Redesigning a nanobody against the protease Prp

A protein surface that mixes hydrocarbon side chains with charges and exposed backbone sets a binder an awkward problem. Covering the nonpolar parts pays, but every polar group stripped of water along the way needs a new partner. The site studied here was such a surface, built from the helices, strands and loops of the ribosomal processing cysteine protease Prp from Clostridiaceae. All the structures and binding outcomes below came from computation, and none was measured.

The target sequence, possibly a single domain of the protein, was: MTNILFQKRDDNFIAFKIEGHSDYADKGEDIVCAAISALSQSVVIGLEEVLYIKSDYDIKDGFLHMSLKDNSIQDIEKSQVLLKTFFKSLKSISVSYVKYITIQIEEV

The starting nanobody, 123 residues long, was: QVQLQESGGGLVQAGGSLRLSCTASGRTLLITRYGWFRQAPGKEREFVATVSKSDGSTDYADSVKGRFTISRDNAKNTVYLQMNSLKPEDTAVYYCAAEIFSLIAPEDRYDYWGQGTQVTVSS

This is the structural model for those sequences.
Amino acid sequence: MTNILFQKRDDNFIAFKIEGHSDYADKGEDIVCAAISALSQSVVIGLEEVLYIKSDYDIKDGFLHMSLKDNSIQDIEKSQVLLKTFFKSLKSISVSYVKYITIQIEEV
Amino acid sequence: QVQLQESGGGLVQAGGSLRLSCTASGRTLLITRYGWFRQAPGKEREFVATVSKSDGSTDYADSVKGRFTISRDNAKNTVYLQMNSLKPEDTAVYYCAAEIFSLIAPEDRYDYWGQGTQVTVSS
Repeated sequence: MTNILFQKRDDNFIAFKIEGHSDYADKGEDIVCAAISALSQSVVIGLEEVLYIKSDYDIKDGFLHMSLKDNSIQDIEKSQVLLKTFFKSLKSISVSYVKYITIQIEEV
Repeated sequence: QVQLQESGGGLVQAGGSLRLSCTASGRTLLITRYGWFRQAPGKEREFVATVSKSDGSTDYADSVKGRFTISRDNAKNTVYLQMNSLKPEDTAVYYCAAEIFSLIAPEDRYDYWGQGTQVTVSS
């Protein structure tokens, strides 16, 4: 089971947290974990290497937290195409794999 | 990408010590774990030691327990292998490796590898 939490401030995504890891993943869970891993790594690359935005990270095995809470509004606005695409991509996956992924949004 | 560069290899007499270093560069933010592996001529590459980037937890191959110590310095993006009580059977090319963030089970292997450094232990 992978749990994903997004934080929004007004109409902007400003953070996400991913938790999950399974040694017993069946074929469907392995596919979902691989997809989320690739998508989330792409977001980090997009922020760091394409947009050149320095955000706050906490990264360890089975856990990834990115936050723009302390970044400028300009950084937050520049990241929205990337973060909204990430969110919508995860939602699309969740339709097909409802038992393996939960996605939540928290207003802050 | 992540680039890994080993150093500190060389020739040492049995019973001696060496300290290997490996410096990571590039996309190091995604690194979650470092490892050391070794390969002797005509043999398969084997696991030596691993250390978690986040909490520093370690694990070792049985053949090196008590003699080798892995550590890391996250500020320098560097992992170390302190090798004590060296034996001729420790002779090998030693490779540094790094694992990046993934939600897939620990069966995942290391994603990036260094070029290796030669360690030769003479009797």

Numbering runs sequentially along each chain and follows no antibody scheme. At the start, the binder's CDR1 lay across a target helix bearing Val44, Ile45, Glu48 and Glu49 and reached the strand holding Tyr57 and Ile59. Its CDR3 set Phe101 against target Ile59, Phe63 and Leu64, and Leu103 against target Ile18, Cys33 and Ile36. A script chose the changes, making each candidate from the current lead, initially the starting nanobody.

Next to that lead, the L29M+I104Y variant was predicted to bind worse. In CDR1, Leu29 had rested against target Glu48, Tyr57 and Ile59, whereas methionine kept only Glu48. In CDR3, Ile104 had touched target Cys33 and Ala34 and made a backbone hydrogen bond to His21, all of which tyrosine traded for contact with Asp30. Both positions gave up nonpolar partners, so either could have been responsible.

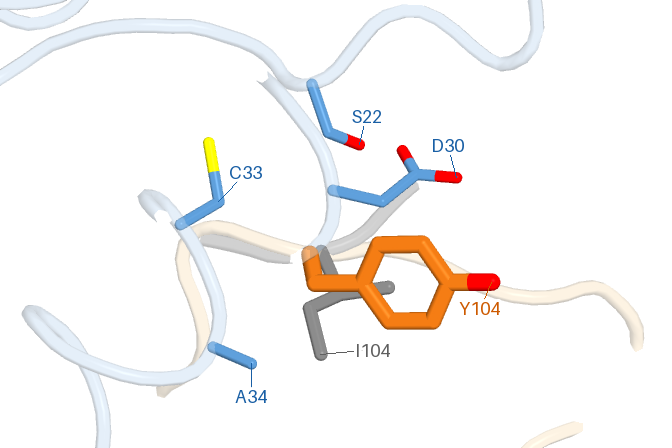
I104Y is shown near target Ser22, Asp30, Cys33 and Ala34, with the old side chain gray, the new one orange and the target's residues blue. Throughout, dashed lines are the polar contacts of just the one model drawn; the text goes by what most predictions agree on, which may be fewer bonds.

The L30I+A105V form also performed worse than the current lead in the model. Leu30 in CDR1 had sat firmly on target Val44, but isoleucine only grazed Val44 and Ile59. Position 105 in CDR3 stayed peripheral, shifting from a light touch on target His21 and Ser22 to one on Asp23. The looser fit at position 30 was a plausible cause, though this pair could not establish it.

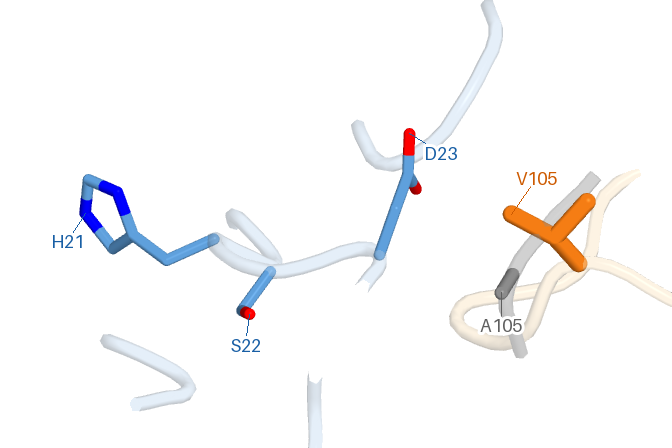
A105V is shown with target His21, Ser22 and Asp23.

Checked computationally, L103V+P106G looked like an upgrade. The smaller valine gave up target Ile18 and Gly20 but kept Cys33, Ile36 and the backbone hydrogen bond to Ser37, and it reached Thr2. Gly106 lost the proline's contact with target His21 and bonded through its backbone to Asp61. Main chain also began pairing with main chain: binder Val103 and Ala105 with target His21, and binder Ser102 with target Gly62. A shorter side chain and a freer backbone may together have let CDR3 settle more closely. Both changes were carried forward.

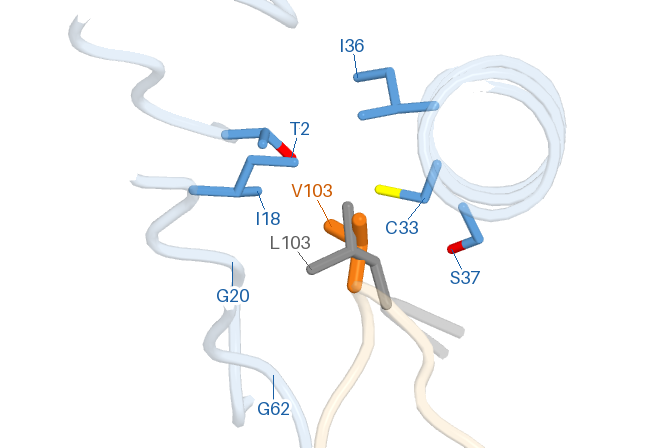
L103V is shown among target Thr2, Ile18, Gly20, Cys33, Ile36, Ser37 and Gly62.

T32Y+S102K was predicted to be strongly detrimental relative to the new lead. In CDR1, tyrosine kept the threonine's contacts with target Ile59, Lys60 and Asp61 and added a hydrogen bond to Asp61. Lys102 preserved the main-chain bond to target Gly62. Elsewhere, binder Leu29 lost target Ile59 and binder Arg27 lost some contact with target Glu49. The bulky ring may have nudged CDR1, but the contacts did not account for so large a drop.

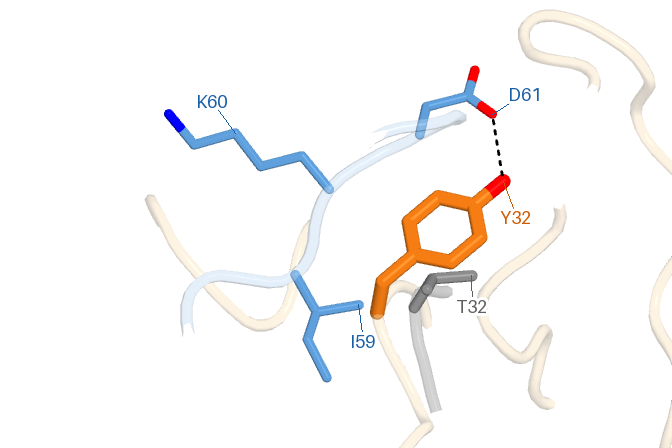
T32Y is shown beside target Ile59, Lys60 and Asp61.

L29F was a likely setback for predicted binding. In the current lead, Leu29 spanned target Val44 and Glu48 on the helix and Tyr57 and Ile59 on the strand. Phenylalanine kept only the helix side, and binder Leu30 lost its hold on target Val44. Since the ring was amply hydrophobic, this single change suggested that shape was the difficulty.

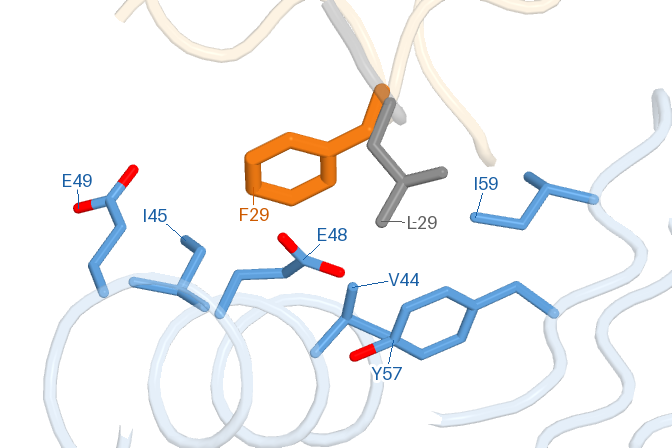
L29F is shown with target Val44, Ile45, Glu48, Glu49, Tyr57 and Ile59.

Next to the current lead, the F101V variant was predicted to bind far worse. Phe101 had lain against target Ile59, Gly62, Phe63 and Leu64, with its backbone bonded to Gln41. With valine, the model could not place the binder reliably, so there were no new contacts to inspect. Valine was presumably too short to fill the ring's space, which marked Phe101 as an anchor.

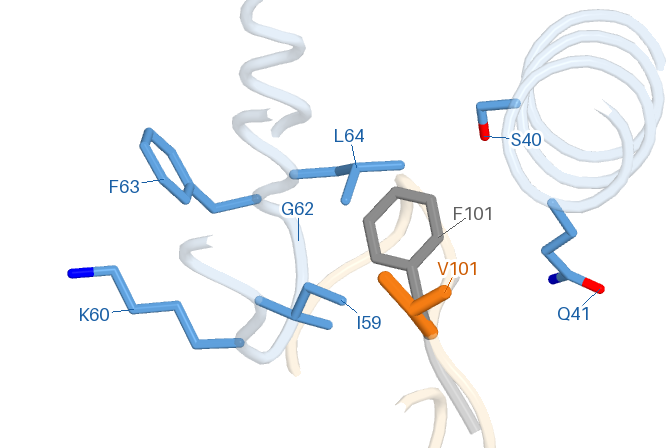
F101V is shown with target Ser40, Gln41, Ile59, Lys60, Gly62, Phe63 and Leu64.

The L29Y+T32E form was computed to perform worse than the current lead. Tyr29 lay along the target helix from Val44 to Glu49 and hydrogen-bonded to Glu49, but it left Tyr57 and Ile59, as phenylalanine had. Glu32 kept the threonine's neighbors and bonded to the backbone of target Asp61, while bringing its negative charge close to that aspartate. The new bonds apparently did not repay the lost strand contacts, the repulsion, or both.

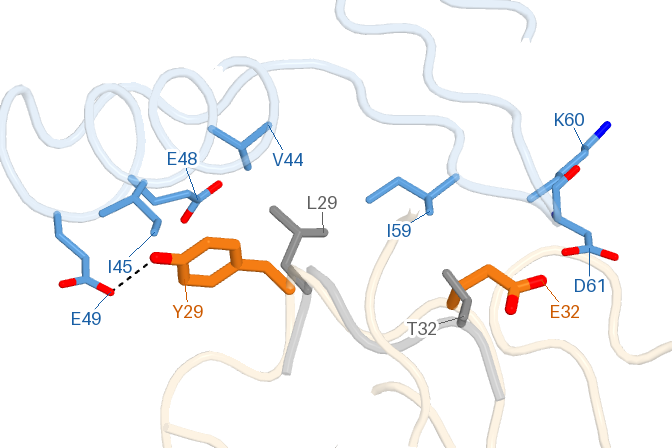
L29Y+T32E is shown with target Val44, Ile45, Glu48, Glu49, Ile59, Lys60 and Asp61.

In silico, L29S+T32Y looked like a severe downgrade. No trustworthy arrangement of the complex emerged. Serine was probably too small and polar to replace the leucine's bridge between the target's helix and strand. However, tyrosine in place of Thr32, beside target Ile59 to Asp61, had already featured in one large drop, so the blame could not be divided.

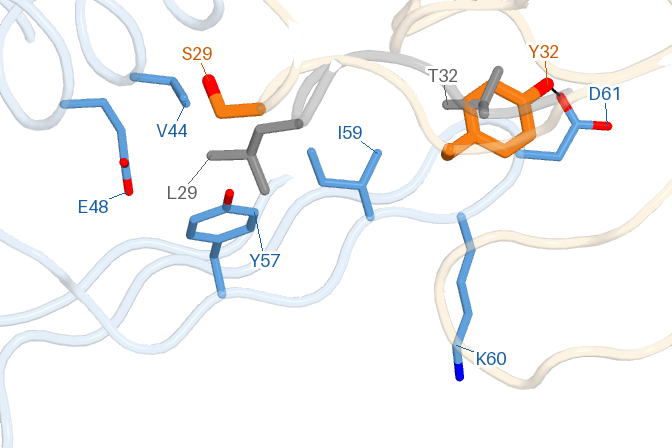
L29S+T32Y is shown with target Val44, Glu48, Tyr57, Ile59, Lys60 and Asp61.

I100V+S102R was predicted to benefit binding relative to the current lead. Val100 in CDR3 brushed target Gln41 just as isoleucine had, and Arg102 kept the serine's main-chain bond to target Gly62. Binder Arg27 lost some contact with target Glu49. The contacts offered no explanation for the gain, and neither change was tested alone. The pair became part of the lead.

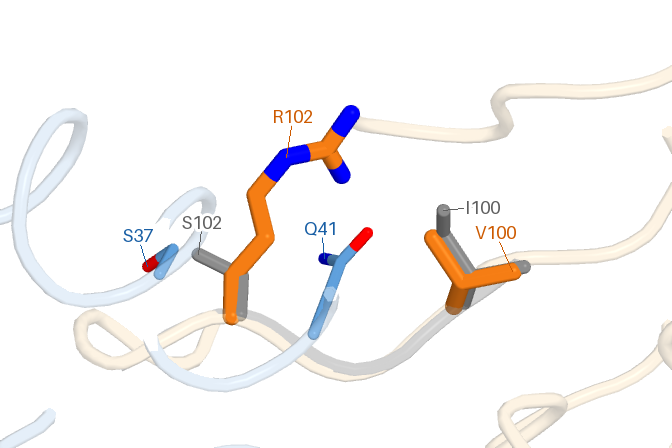
I100V+S102R is shown near target Ser37 and Gln41.

E99R was a likely improvement in modelled binding. Glu99 in CDR3 had held a negative charge close to target Asp61, and arginine turned that repulsion into a salt bridge. Binder Thr32 also gained a hydrogen bond to Asp61, while binder Gly106 lost its own. With only one residue changed, matching the aspartate's charge was the natural explanation. Arg99 was kept.

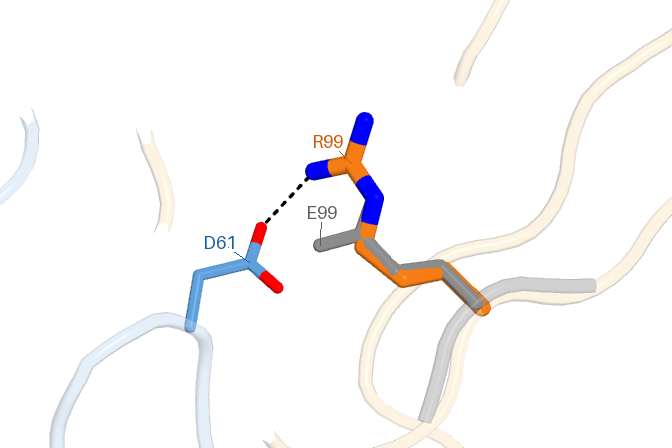
E99R is shown with target Asp61.

Next to this lead, the L30S+V103H variant was predicted to bind much more weakly. Leu30 had covered target Gln41 and Val44, and Val103 had nestled among target Thr2, Cys33, Ile36 and Ser37. With both replaced, the binder found no dependable position in the model. Serine removed nonpolar surface and histidine brought a larger, polar ring to a close-fitting spot, and either might have sufficed.

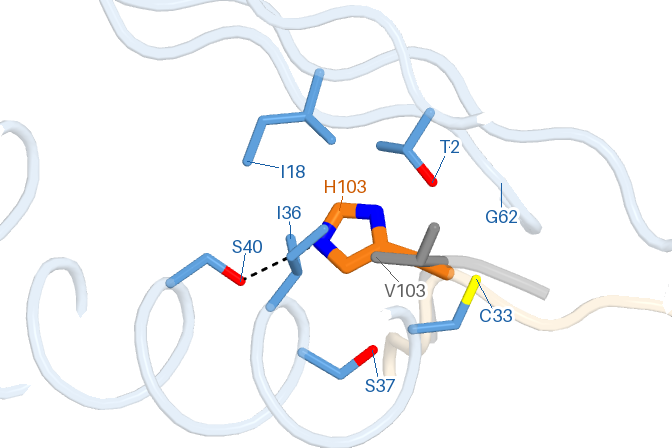
V103H is shown among target Thr2, Ile18, Cys33, Ile36, Ser37, Ser40 and Gly62.

The R102E+G106N form performed on a par with the current lead in the prediction. Glu102 retained the main-chain bond to target Gly62 and added a hydrogen bond to Ser37. Gly106 had only skimmed target His21 and Ser22, and asparagine made no lasting contact. Unless the changes offset each other, position 102 tolerated a charge reversal, which argued against crediting the earlier gain simply to its positive charge. The lead was unchanged.

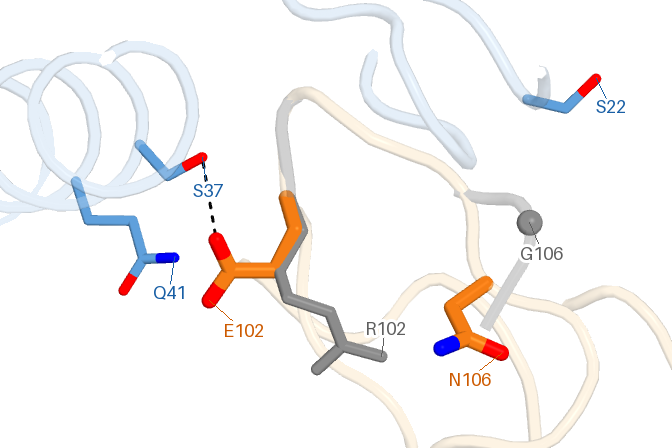
R102E+G106N is shown near target Ser22, Ser37 and Gln41.

By computation, F101N+V103L looked like a major downgrade. Asn101 kept target Ile59 and the bond to Gln41, and it hydrogen-bonded to the backbone of Lys60 and Phe63, but it lost the ring's nonpolar contacts with Ile18, Phe63 and Leu64. Leu103 regained target Ile18 while losing Thr2, Cys33 and its bonds to His21 and Ser37. Binder Ala105 lost its bond to target His21 as well. Given F101V, removing the ring probably mattered greatly, although leucine may also have disturbed the backbone pairing.

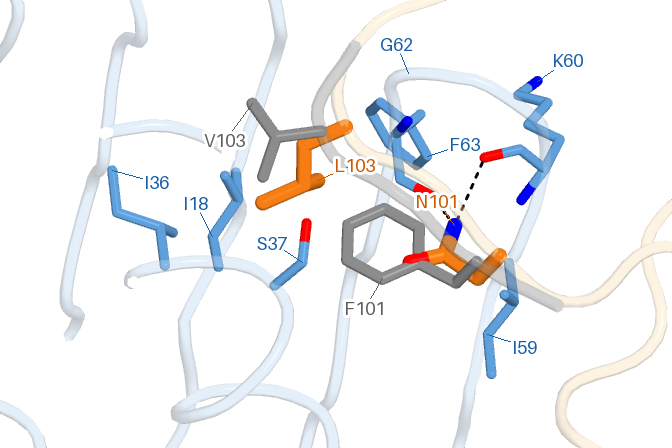
F101N+V103L is shown with target Ile18, Ile36, Ser37, Ile59, Lys60, Gly62 and Phe63.

R27N was predicted to be roughly neutral for binding. Arg27 in CDR1 had leaned on target Ile45 and formed a salt bridge with Glu49. Asparagine hydrogen-bonded to Glu49 instead, and binder Leu30 picked up Ile45. These substitutes apparently made up for the salt bridge, and the lead kept its arginine.

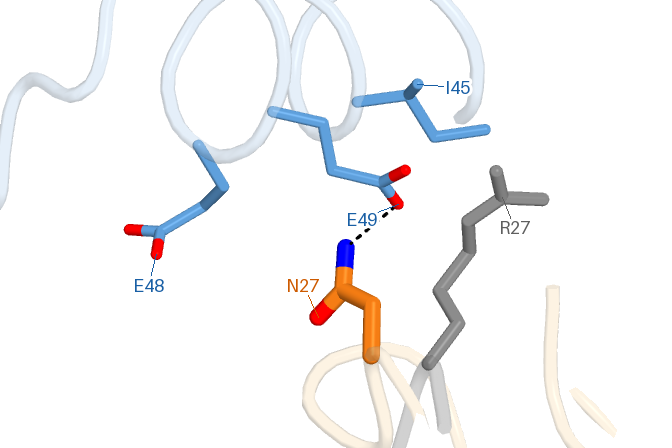
R27N is shown with target Ile45, Glu48 and Glu49.

S54T+R99M was a likely setback in the model. In CDR2, threonine turned the serine's glancing contact into a firmer one with target Lys60 and a hydrogen bond to the backbone of Ile59. Met99, however, had no stable partner. Target Asp61 lost its salt bridges to binder Arg99 and Arg33 and its hydrogen bond to Thr32, regaining only the bond to Gly106. Read alongside E99R, this pointed to the lost charge pairing as the likelier cause.

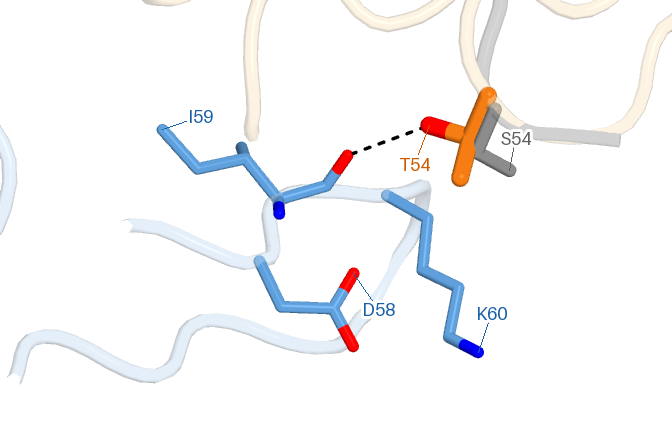
S54T is shown beside target Asp58, Ile59 and Lys60.

Next to the current lead, the L30N variant was predicted to bind far worse. Asparagine gained a hydrogen bond to target Gln41 but abandoned the leucine's contact with Val44, and binder Phe101 lost its backbone bond to Gln41. A side chain of similar size but polar character thus seemed both to uncover a hydrophobic spot and to compete for the anchor's bonding partner.

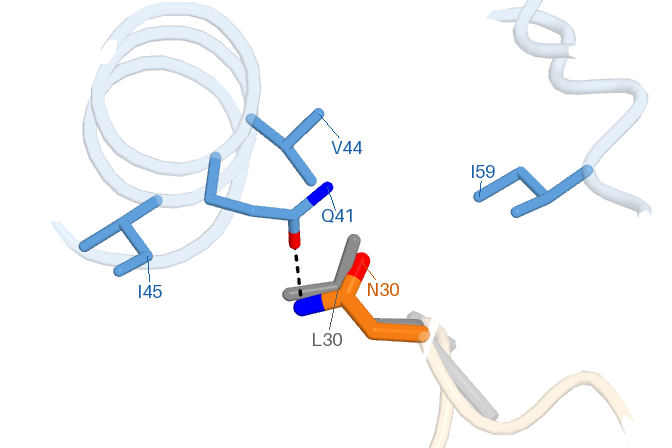
L30N is shown with target Gln41, Val44, Ile45 and Ile59.

The L30I form, this time alone, was computed to perform worse than the current lead. Isoleucine kept target Val44 but lost Gln41, and a new contact between binder Ile104 and target Glu29 did not compensate. Moving the branch nearer the backbone probably spoiled the fit, consistent with the earlier candidate containing this change.

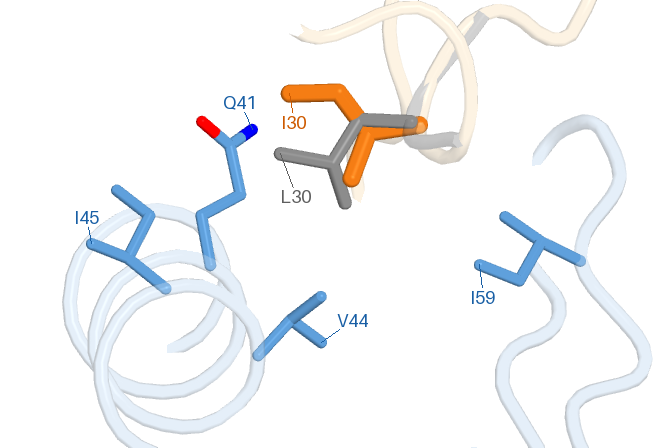
L30I is shown with target Gln41, Val44, Ile45 and Ile59.

The best design overall carried E99R+I100V+S102R+L103V+P106G, all in CDR3. It was predicted to bind far better than the starting nanobody, with a confidently modelled interface.

Its sequence was: QVQLQESGGGLVQAGGSLRLSCTASGRTLLITRYGWFRQAPGKEREFVATVSKSDGSTDYADSVKGRFTISRDNAKNTVYLQMNSLKPEDTAVYYCAARVFRVIAGEDRYDYWGQGTQVTVSS

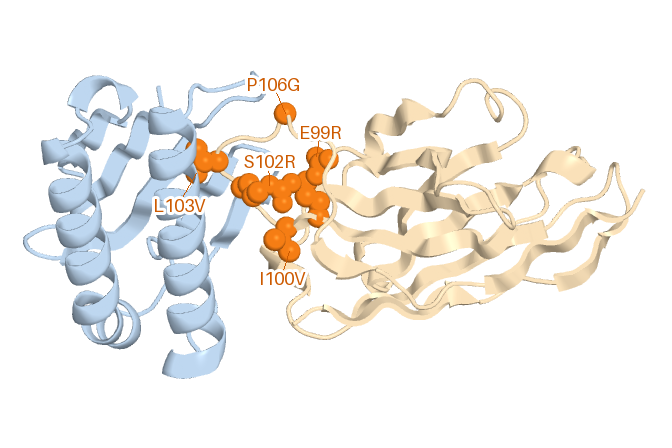
The whole final complex is shown with the target pale blue, the binder pale orange and the side chains that differ from the start as orange spheres.

For this target, the predictions favored a nonpolar core of quite specific shape. Binder position 101 called for phenylalanine against target Ile18, Ile59, Phe63 and Leu64. Position 29 did best with leucine reaching target Tyr57 and Ile59, and position 30 with leucine over target Gln41 and Val44. A compact valine at 103, introduced together with glycine at 106, accompanied main-chain pairing with target His21 and Gly62. Target Asp61 was best met by arginine at binder position 99, supported by Arg33 and the small hydroxyl side chain of Thr32. Positions 27 and 102 appeared more forgiving.

The predictions argued against small or polar residues at 29, 30 and 101, rings or methionine at 29, isoleucine at 30, and acidic side chains near target Asp61. Bulk at 32 or 103 and tyrosine at 104 were also suspect, though tried only in pairs. Above all, they disfavored giving up well-fitted nonpolar contact in exchange for an extra side-chain hydrogen bond.